Student: How does an antibody grip a site that mixes charged side chains, hydrophobic patches and a glycine loop offering only backbone? The target is a PepSY domain-containing protein from Alphaproteobacteria.

Target: MKKTLLAAIMMLAAVPAFAEPSCNPGAELTPIWQSIKTFEDEGGEVMSFKINGGGCYEIYGKVDGANMEVFFDPNTGEELDRIEA

Starting Fv: VH: QVQLPESGPRLVKPSETLSLTCSVSGESITIRGGEWTWIRQHPGKGLEWIGNIVSSGSTNYSPSLKTRLTISIDTSKNQFYLRLNSATAADTAVYYCARYGYPDNSDGDIGRGLNVWGQGTTVTVSS VL: DIVMTQSPLSLPVTPGEPASISCRSSQSFLDLKVVLSVDWYLQKPGQSPQLLIYLHSKRNSGVPDRFSGSGSGTYFTLKISRVEAEDVGVYYCMQDSIPPWTFGQGTKVEIK

This is the structural model for those sequences.
């Protein structure tokens, strides 16, 4: 059986796009301070906060020397994802 | 060199719909963190945020315009749109589209702010 | 809505001198231990606005280092260490932490 690996090489040339989570804020949102407290309790240093275009709570901050975007569900206050900046 | 030309009718009659297109070139409208934004400036006045849209279709609207406002996106055409129903003379302004956000970072920072603007188009609402 | 209030609204300047513009928010995240994300824009005569500063203190690419920003609580400042003739125009602050995004009224900077 001959393994022609040409397709695998072509796929390695693609740079994957990182996707941010999508949120669907409801009628009752968790207090912003809960997400901030969660981030600070892990040792995070908050640099800024926003409600982003996808409707998520987004913290830009520093964790273990790395700048991070951390996304929280505004309905539950739980972390959805994080991306090193 | 990302460019964001605005296009659409420059004269709109009262009660009709103000409708604009922003054509994005030099970058994909689906880029991570992009928030595609409409801003307007009334004659002799400051800047007013209208709203924005992300590539998933999620929107934020100015509360003062929300009942008349639709912002939409067509990722296959790399365009996003402004529709403002029931136009009045108070809607006369220069309209800008702008890109908020990532990826024009340097030094490993996240990109934020309205970092690319269109040239602006004047829309007049008059009988 | 978070109201952004600029001071002064008119700022006549002499080239070579420093200039300072302030922007005050009606609300802050002091109880949340965070700073609002505040941007600064310059609209030169006849032009579209251009981003100078984002995240209250970070310079946008290509912006001269004579421009600096700072902020704490409800108070944000744009400074120009030595004004040049090309710096004339209207300066706007904007907060983008909490929709709706809101601009200050603008500060018109002109050579006296």
């Amino acid at each position: 059986m001959k393994k022609t690996l040409l397709a695998a090489i072509m796929m390695l040339a693609a740079v994957p796009a990182f996707a941010e989570p999508s949120c669907n804020p409801g009628a009752e949102l968790t207090p912003i301070w809960q997400s901030i407290k969660t981030f600070e309790d892990e040792g995070g240093e908050v640099m800024s906060f926003k409600i982003n275009g996808g409707g998520c709570y987004e913290i830009y901050g520093k964790v273990d020397g790395a700048n991070m975007e951390v996304f929280f569900d505004p309905n539950t206050g739980e972390e959805l994802d994080r991306i090193e900046a | 060199q990302v460019q964001l030309p605005e296009s659409g009718p420059r004269l709109v009659k009262p009660s009709e719909t103000l409708s604009l297109t922003c054509s994005v070139s030099g970058e994909s409208i689906t880029i991570r963190g992009g928030e595609w934004t409409w801003i307007r400036q009334h004659p002799g006045k400051g800047l007013e945020w209208i709203g924005n849209i992300v590539s998933s279709g999620s929107t934020n609207y100015s509360p003062s315009l929300k009942t008349r406002l639709t912002i939409s996106i067509d990722t296959s055409k790399n365009q996003f749109y402004l529709r403002l129903n029931s136009a009045t003379a108070a809607d006369t302004a220069v309209y800008y589209c702008a890109r908020y956000g990532y990826p024009d970072n340097s030094d490993g920072d996240i990109g934020r702010g309205l970092n690319v603007w269109g040239q602006g188009t004047t829309v007049t609402v008059s009988s | 809505d978070i109201v952004m209030t600029q001071s002064p609204l008119s700022l006549p300047v002499t080239p070579g001198e420093p200039a300072s513009i302030s922007c005050r928010s009606s609300q802050s995240f002091l109880d949340l231990k965070v700073v609002l994300s505040v941007d600064w824009y310059l609209q030169k005569p006849g032009q579209s606005p251009q981003l100078l500063i984002y995240l209250h203190s970070k310079r946008n690419s290509g912006v001269p280092d004579r421009f600096s920003g700072s902020g704490s609580g409800t108070y944000f400042t744009l400074k120009i260490s030595r004004v040049e003739a090309e710096d004339v125009g209207v300066y706007y602050c904007m907060q983008d932490s909490i929709p709706p995004w809101t601009f200050g009224q603008g500060t018109k900077v002109e050579i006296k």

Tutor: Every structure and binding outcome here comes from computation, not experiment. H: and L: mark the antibody's heavy and light chains, and unprefixed residues are the target's. Numbering is sequential along each chain.

Student: Is the antibody a worse binder after H:N60H?

Tutor: No, it is predicted to bind better. In CDR-H2, asparagine only grazes N52 and G53, while histidine rests against G53. A flat ring plausibly suits that exposed backbone. Although H:R112 now lies near the like-charged K50, this becomes the best design so far, on which edits build.

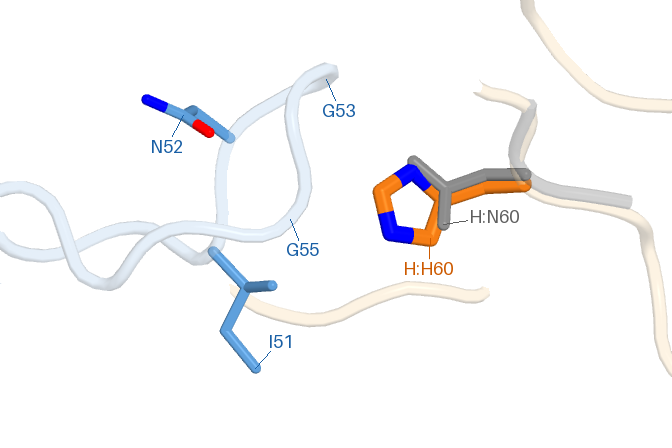
H:N60H beside N52 and G53, with the old side chain gray, the new one orange and target residues blue. Only one of the repeated predictions is pictured each time, with dashes for its possible hydrogen bonds; the text goes by what most predictions agree on, which may be fewer bonds.

Student: Could H:G33K weaken the interaction?

Tutor: Unlikely; predicted binding stays similar. This CDR-H1 glycine hardly reaches E20, whereas lysine forms salt bridges with E20, E58 and E69. However, H:R32 loses its packing against E20, and stripping water from charges may offset the new pairs. The edit is dropped.

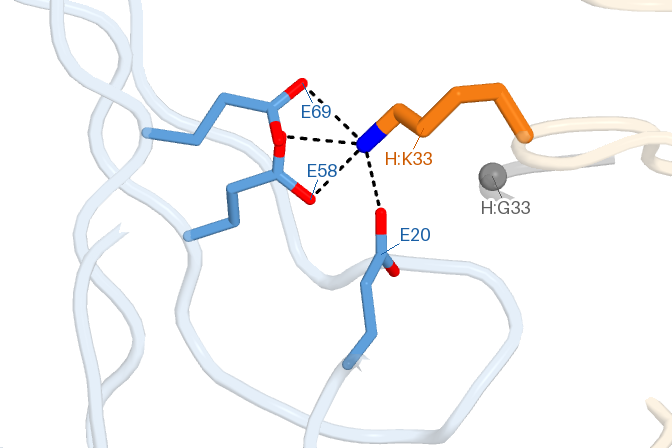
H:G33K with E20, E58 and E69.

Student: Is H:R32W+H:G108D+L:P99F tolerated without loss of affinity?

Tutor: No, predicted affinity falls sharply. Tryptophan contacts A19, E20, F71 and I83 but cannot replace arginine's salt bridges to E20 and E69. H:D108 finds no stable partner, while L:F99 keeps I51 and adds N52. The lost bridges are a plausible cause, though this step cannot separate the edits.

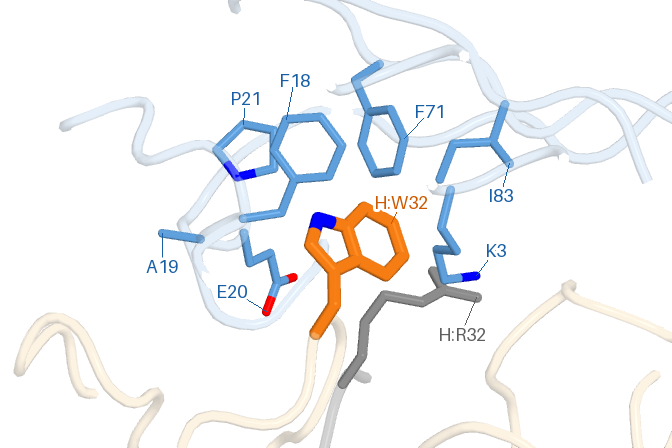
H:R32W with A19, E20, F71 and I83.

Student: Does H:G33Y make a worse binder than the best design so far?

Tutor: Yes, it is modelled to bind worse. Tyrosine lies against E20 and hydrogen-bonds to E69, but neighbouring H:R32 loses its salt bridges to both. The ring seems to displace a better partner for these carboxylates.

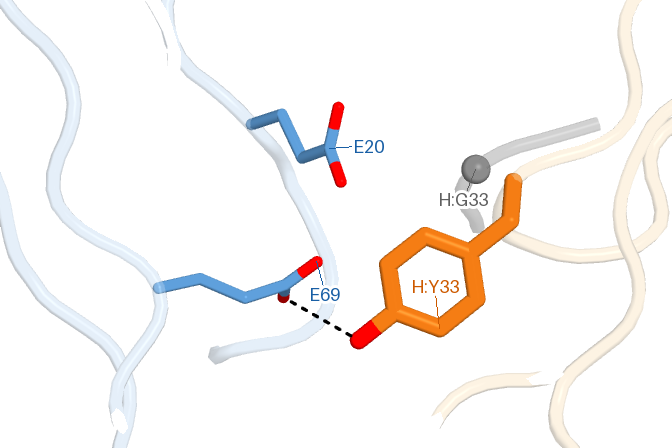
H:G33Y with E20 and E69.

Student: Could H:Y100Q weaken the interaction?

Tutor: Yes, weaker binding is expected. The CDR-H3 tyrosine lies against K50, which glutamine only brushes. An aromatic face probably supports lysine's long side chain better, and new light-chain contacts with I32 and I36 do not compensate.

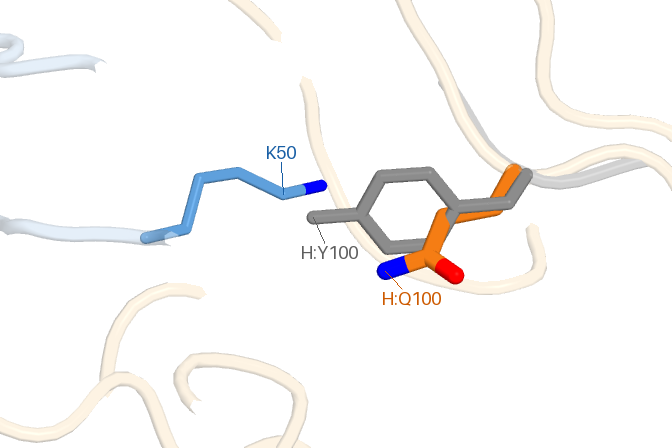
H:Y100Q with K50.

Student: Does affinity survive H:E35R+H:D109S+L:V34P?

Tutor: No, the predicted loss is large. Beforehand, H:E35 pairs with K50 and hydrogen-bonds to the G53 backbone, H:D109 bonds to Y60, and L:V34 touches I36. The variant cannot be placed reliably, so its contacts are unknown. Repulsion between arginine and K50 is only a guess.

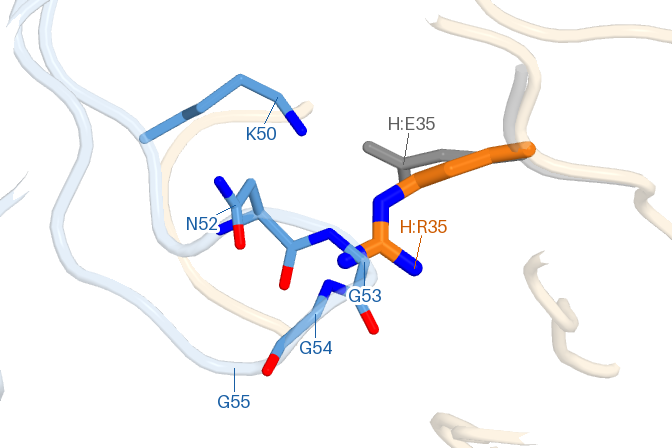
H:E35R, with the variant laid onto the earlier design's pose, near K50 and G53.

Student: Is binding worse after H:Y100R+L:F29M+L:V35N?

Tutor: Yes, it is computed to be worse. Arginine puts positive charge beside K50 where tyrosine offers packing. In CDR-L1, methionine keeps the F49 contact, but asparagine gives up valine's contacts with M47 and S48 and its backbone hydrogen bond to F49. Either chain could contribute.

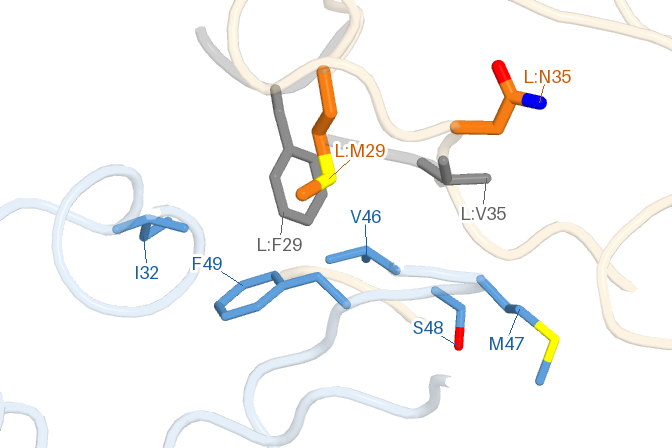
L:V35N+L:F29M with M47, S48 and F49.

Student: Might L:S97Y weaken the interaction?

Tutor: Yes, it is predicted to weaken it greatly. This CDR-L3 serine hydrogen-bonds to the F49 backbone. Tyrosine touches F49 and keeps the main-chain bond to I51, but the serine's bond disappears, as does L:I98's contact with F49. A small hydroxyl apparently fits this strand where a bulky ring does not.

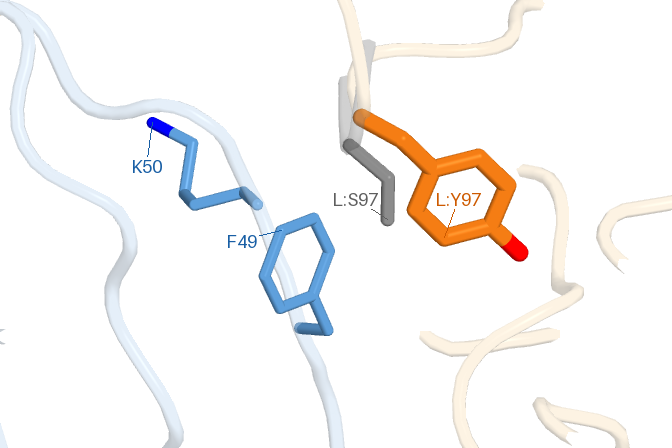
L:S97Y with F49 and K50.

Student: Is H:G108S tolerated?

Tutor: Yes, with predicted affinity about unchanged. The CDR-H3 glycine only skims A85, and serine makes no lasting contact, so little seems at stake. The best design so far still carries just H:N60H.

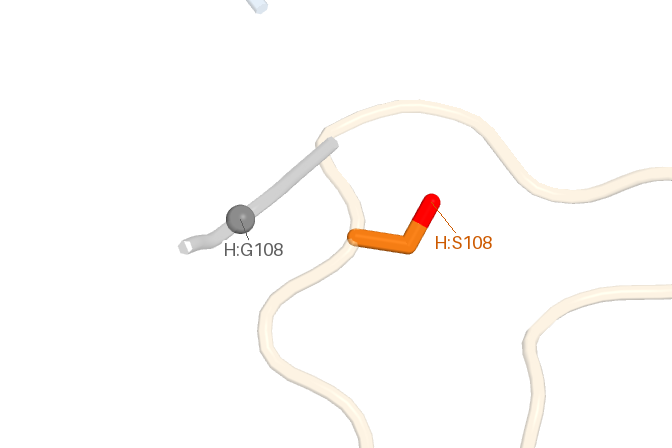
H:G108S, with no target residue close enough to draw.

Student: Is the antibody a worse binder with H:V54L+H:S58I+H:R112I?

Tutor: Yes, far worse in the prediction. Leucine keeps valine's G53 contact. H:I58 meets S22 and G54 but forfeits serine's hydrogen bond to the G53 backbone. H:I112 loses the E58 salt bridge, and H:Y100 comes off K50. Hydrocarbon seems a poor substitute for these polar links.

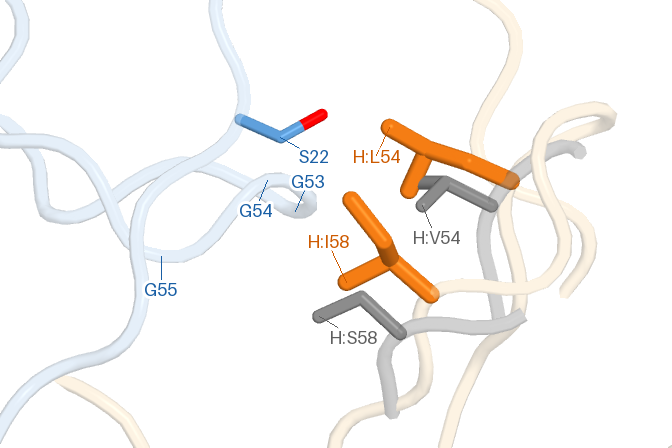
H:S58I+H:V54L with S22, G53 and G54.

Student: Could H:E35Y+L:K33Y+L:P100L loosen the interaction?

Tutor: Yes, much weaker binding is expected. The antibody shifts, and H:Y35 bonds to E40 instead of holding K50 and G53. H:R32 loses both salt bridges, and neither new light-chain residue engages steadily. This again suggests that H:E35 matters, without isolating it.

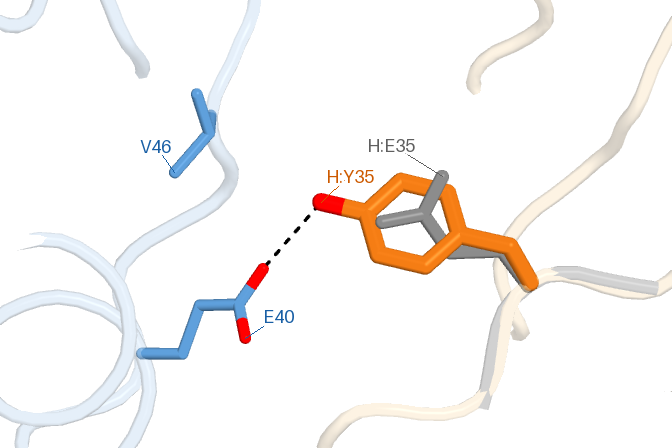
H:E35Y, with the old binder laid onto the new pose, near E40 and V46.

Student: Is H:D109N+H:I110V+L:P99E tolerated without losing affinity?

Tutor: No, computed affinity drops steeply. Asparagine loses aspartate's hydrogen bond to Y60, and the shorter valine keeps Y60 and A85 but misses E69. Glutamate scarcely reaches the hydrophobic I51, where proline sits snugly. The H:R32 bridge to E20 and H:S58 bond to G53 also vanish, so several losses may add up.

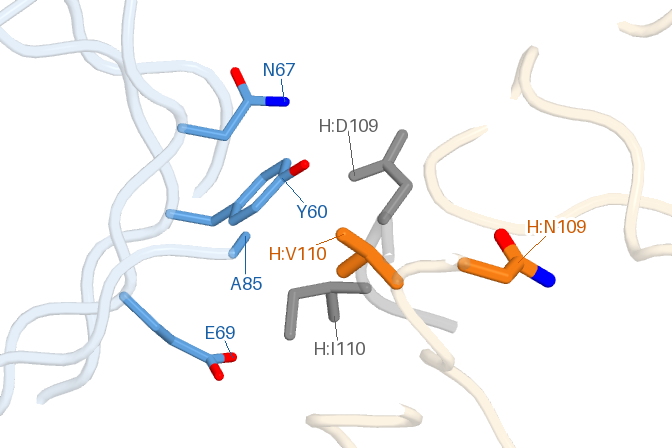
H:I110V+H:D109N with Y60, E69 and A85.

Student: Does H:G33A+H:S56G+L:S97D make binding worse?

Tutor: Yes, it is modelled as much worse. The heavy-chain edits involve only marginal contacts. Aspartate, like tyrosine at L:97, keeps the I51 backbone bond but loses the one to F49, perhaps because a carboxylate cannot donate a hydrogen bond. H:R112 also loses E58, so the cause remains uncertain.

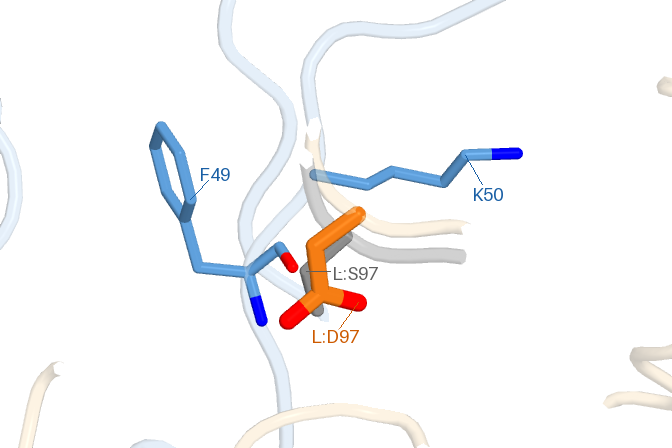
L:S97D with F49 and K50.

Student: Could H:V54F+H:S58I+L:L32V weaken the interaction?

Tutor: Yes, the predicted weakening is large. Phenylalanine adds G54 to the G53 contact, but isoleucine again sacrifices the G53 hydrogen bond, and shortening L:L32 removes its contact with W33. Extra hydrophobic coverage of the loop apparently cannot repay those losses.

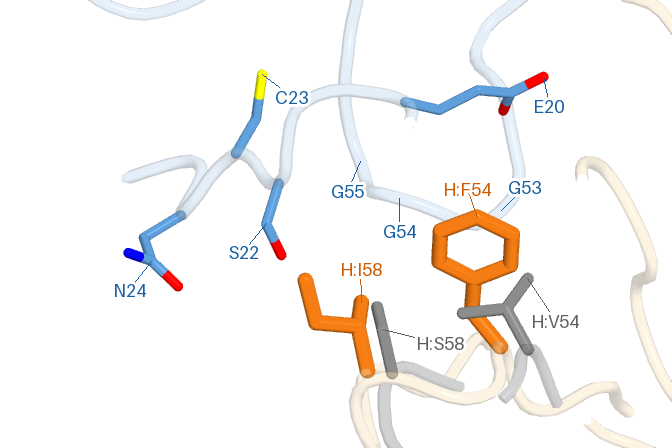
H:S58I+H:V54F with S22, G53 and G54.

Student: Is H:V54Q+H:S58H+L:V34I tolerated without loss of affinity?

Tutor: Yes, and predicted affinity even improves. Glutamine retains the G53 contact. Histidine preserves serine's backbone hydrogen bond while covering G53, G54 and G55. L:I34 trades I36 for I32 and F49, and L:D96 gains a backbone hydrogen bond with K50. Adding packing while keeping the polar link may explain the gain, though no edit is isolated. All three are kept.

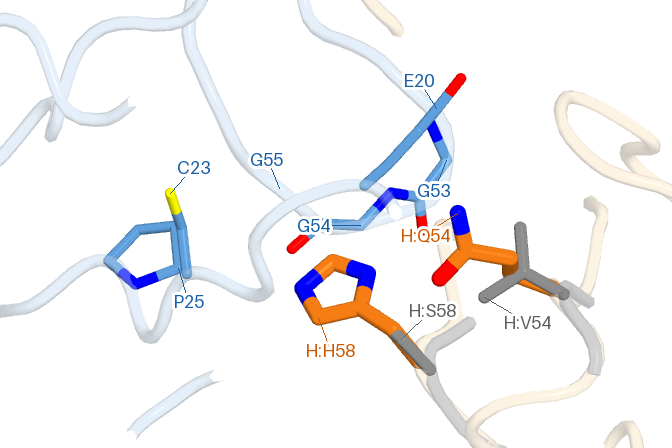
H:S58H+H:V54Q with G53, G54 and G55.

Student: Which design is best overall?

Tutor: H:V54Q+H:S58H+H:N60H+L:V34I, which is predicted to bind better than the start, with a confidently modelled interface.

Final Fv: VH: QVQLPESGPRLVKPSETLSLTCSVSGESITIRGGEWTWIRQHPGKGLEWIGNIQSSGHTHYSPSLKTRLTISIDTSKNQFYLRLNSATAADTAVYYCARYGYPDNSDGDIGRGLNVWGQGTTVTVSS VL: DIVMTQSPLSLPVTPGEPASISCRSSQSFLDLKIVLSVDWYLQKPGQSPQLLIYLHSKRNSGVPDRFSGSGSGTYFTLKISRVEAEDVGVYYCMQDSIPPWTFGQGTKVEIK

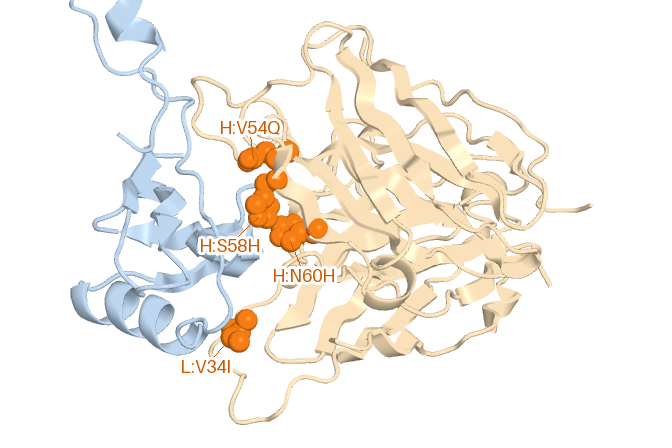
The final complex, with the target pale blue, the binder pale orange and side chains differing from the start as orange spheres.

Student: What does this target want from a binder?

Tutor: The predictions favor matched charges: H:R32 against E20 and E69, H:R112 against E58, and H:E35 against K50, with aromatic H:Y100 alongside. The strand around F49 and I51 suits the small hydroxyl of L:S97, backbone pairing, and nonpolar packing from L:I34, L:V35, L:I98 and L:P99, while H:I110 covers Y60. At the glycine loop, they favor histidine at H:60 and, less certainly, a side chain at H:58 that both packs and hydrogen-bonds.

They disfavor bulk at L:97, a large ring at H:33, replacing K50's partners with arginine, and trading salt bridges or backbone hydrogen bonds for hydrophobic contact.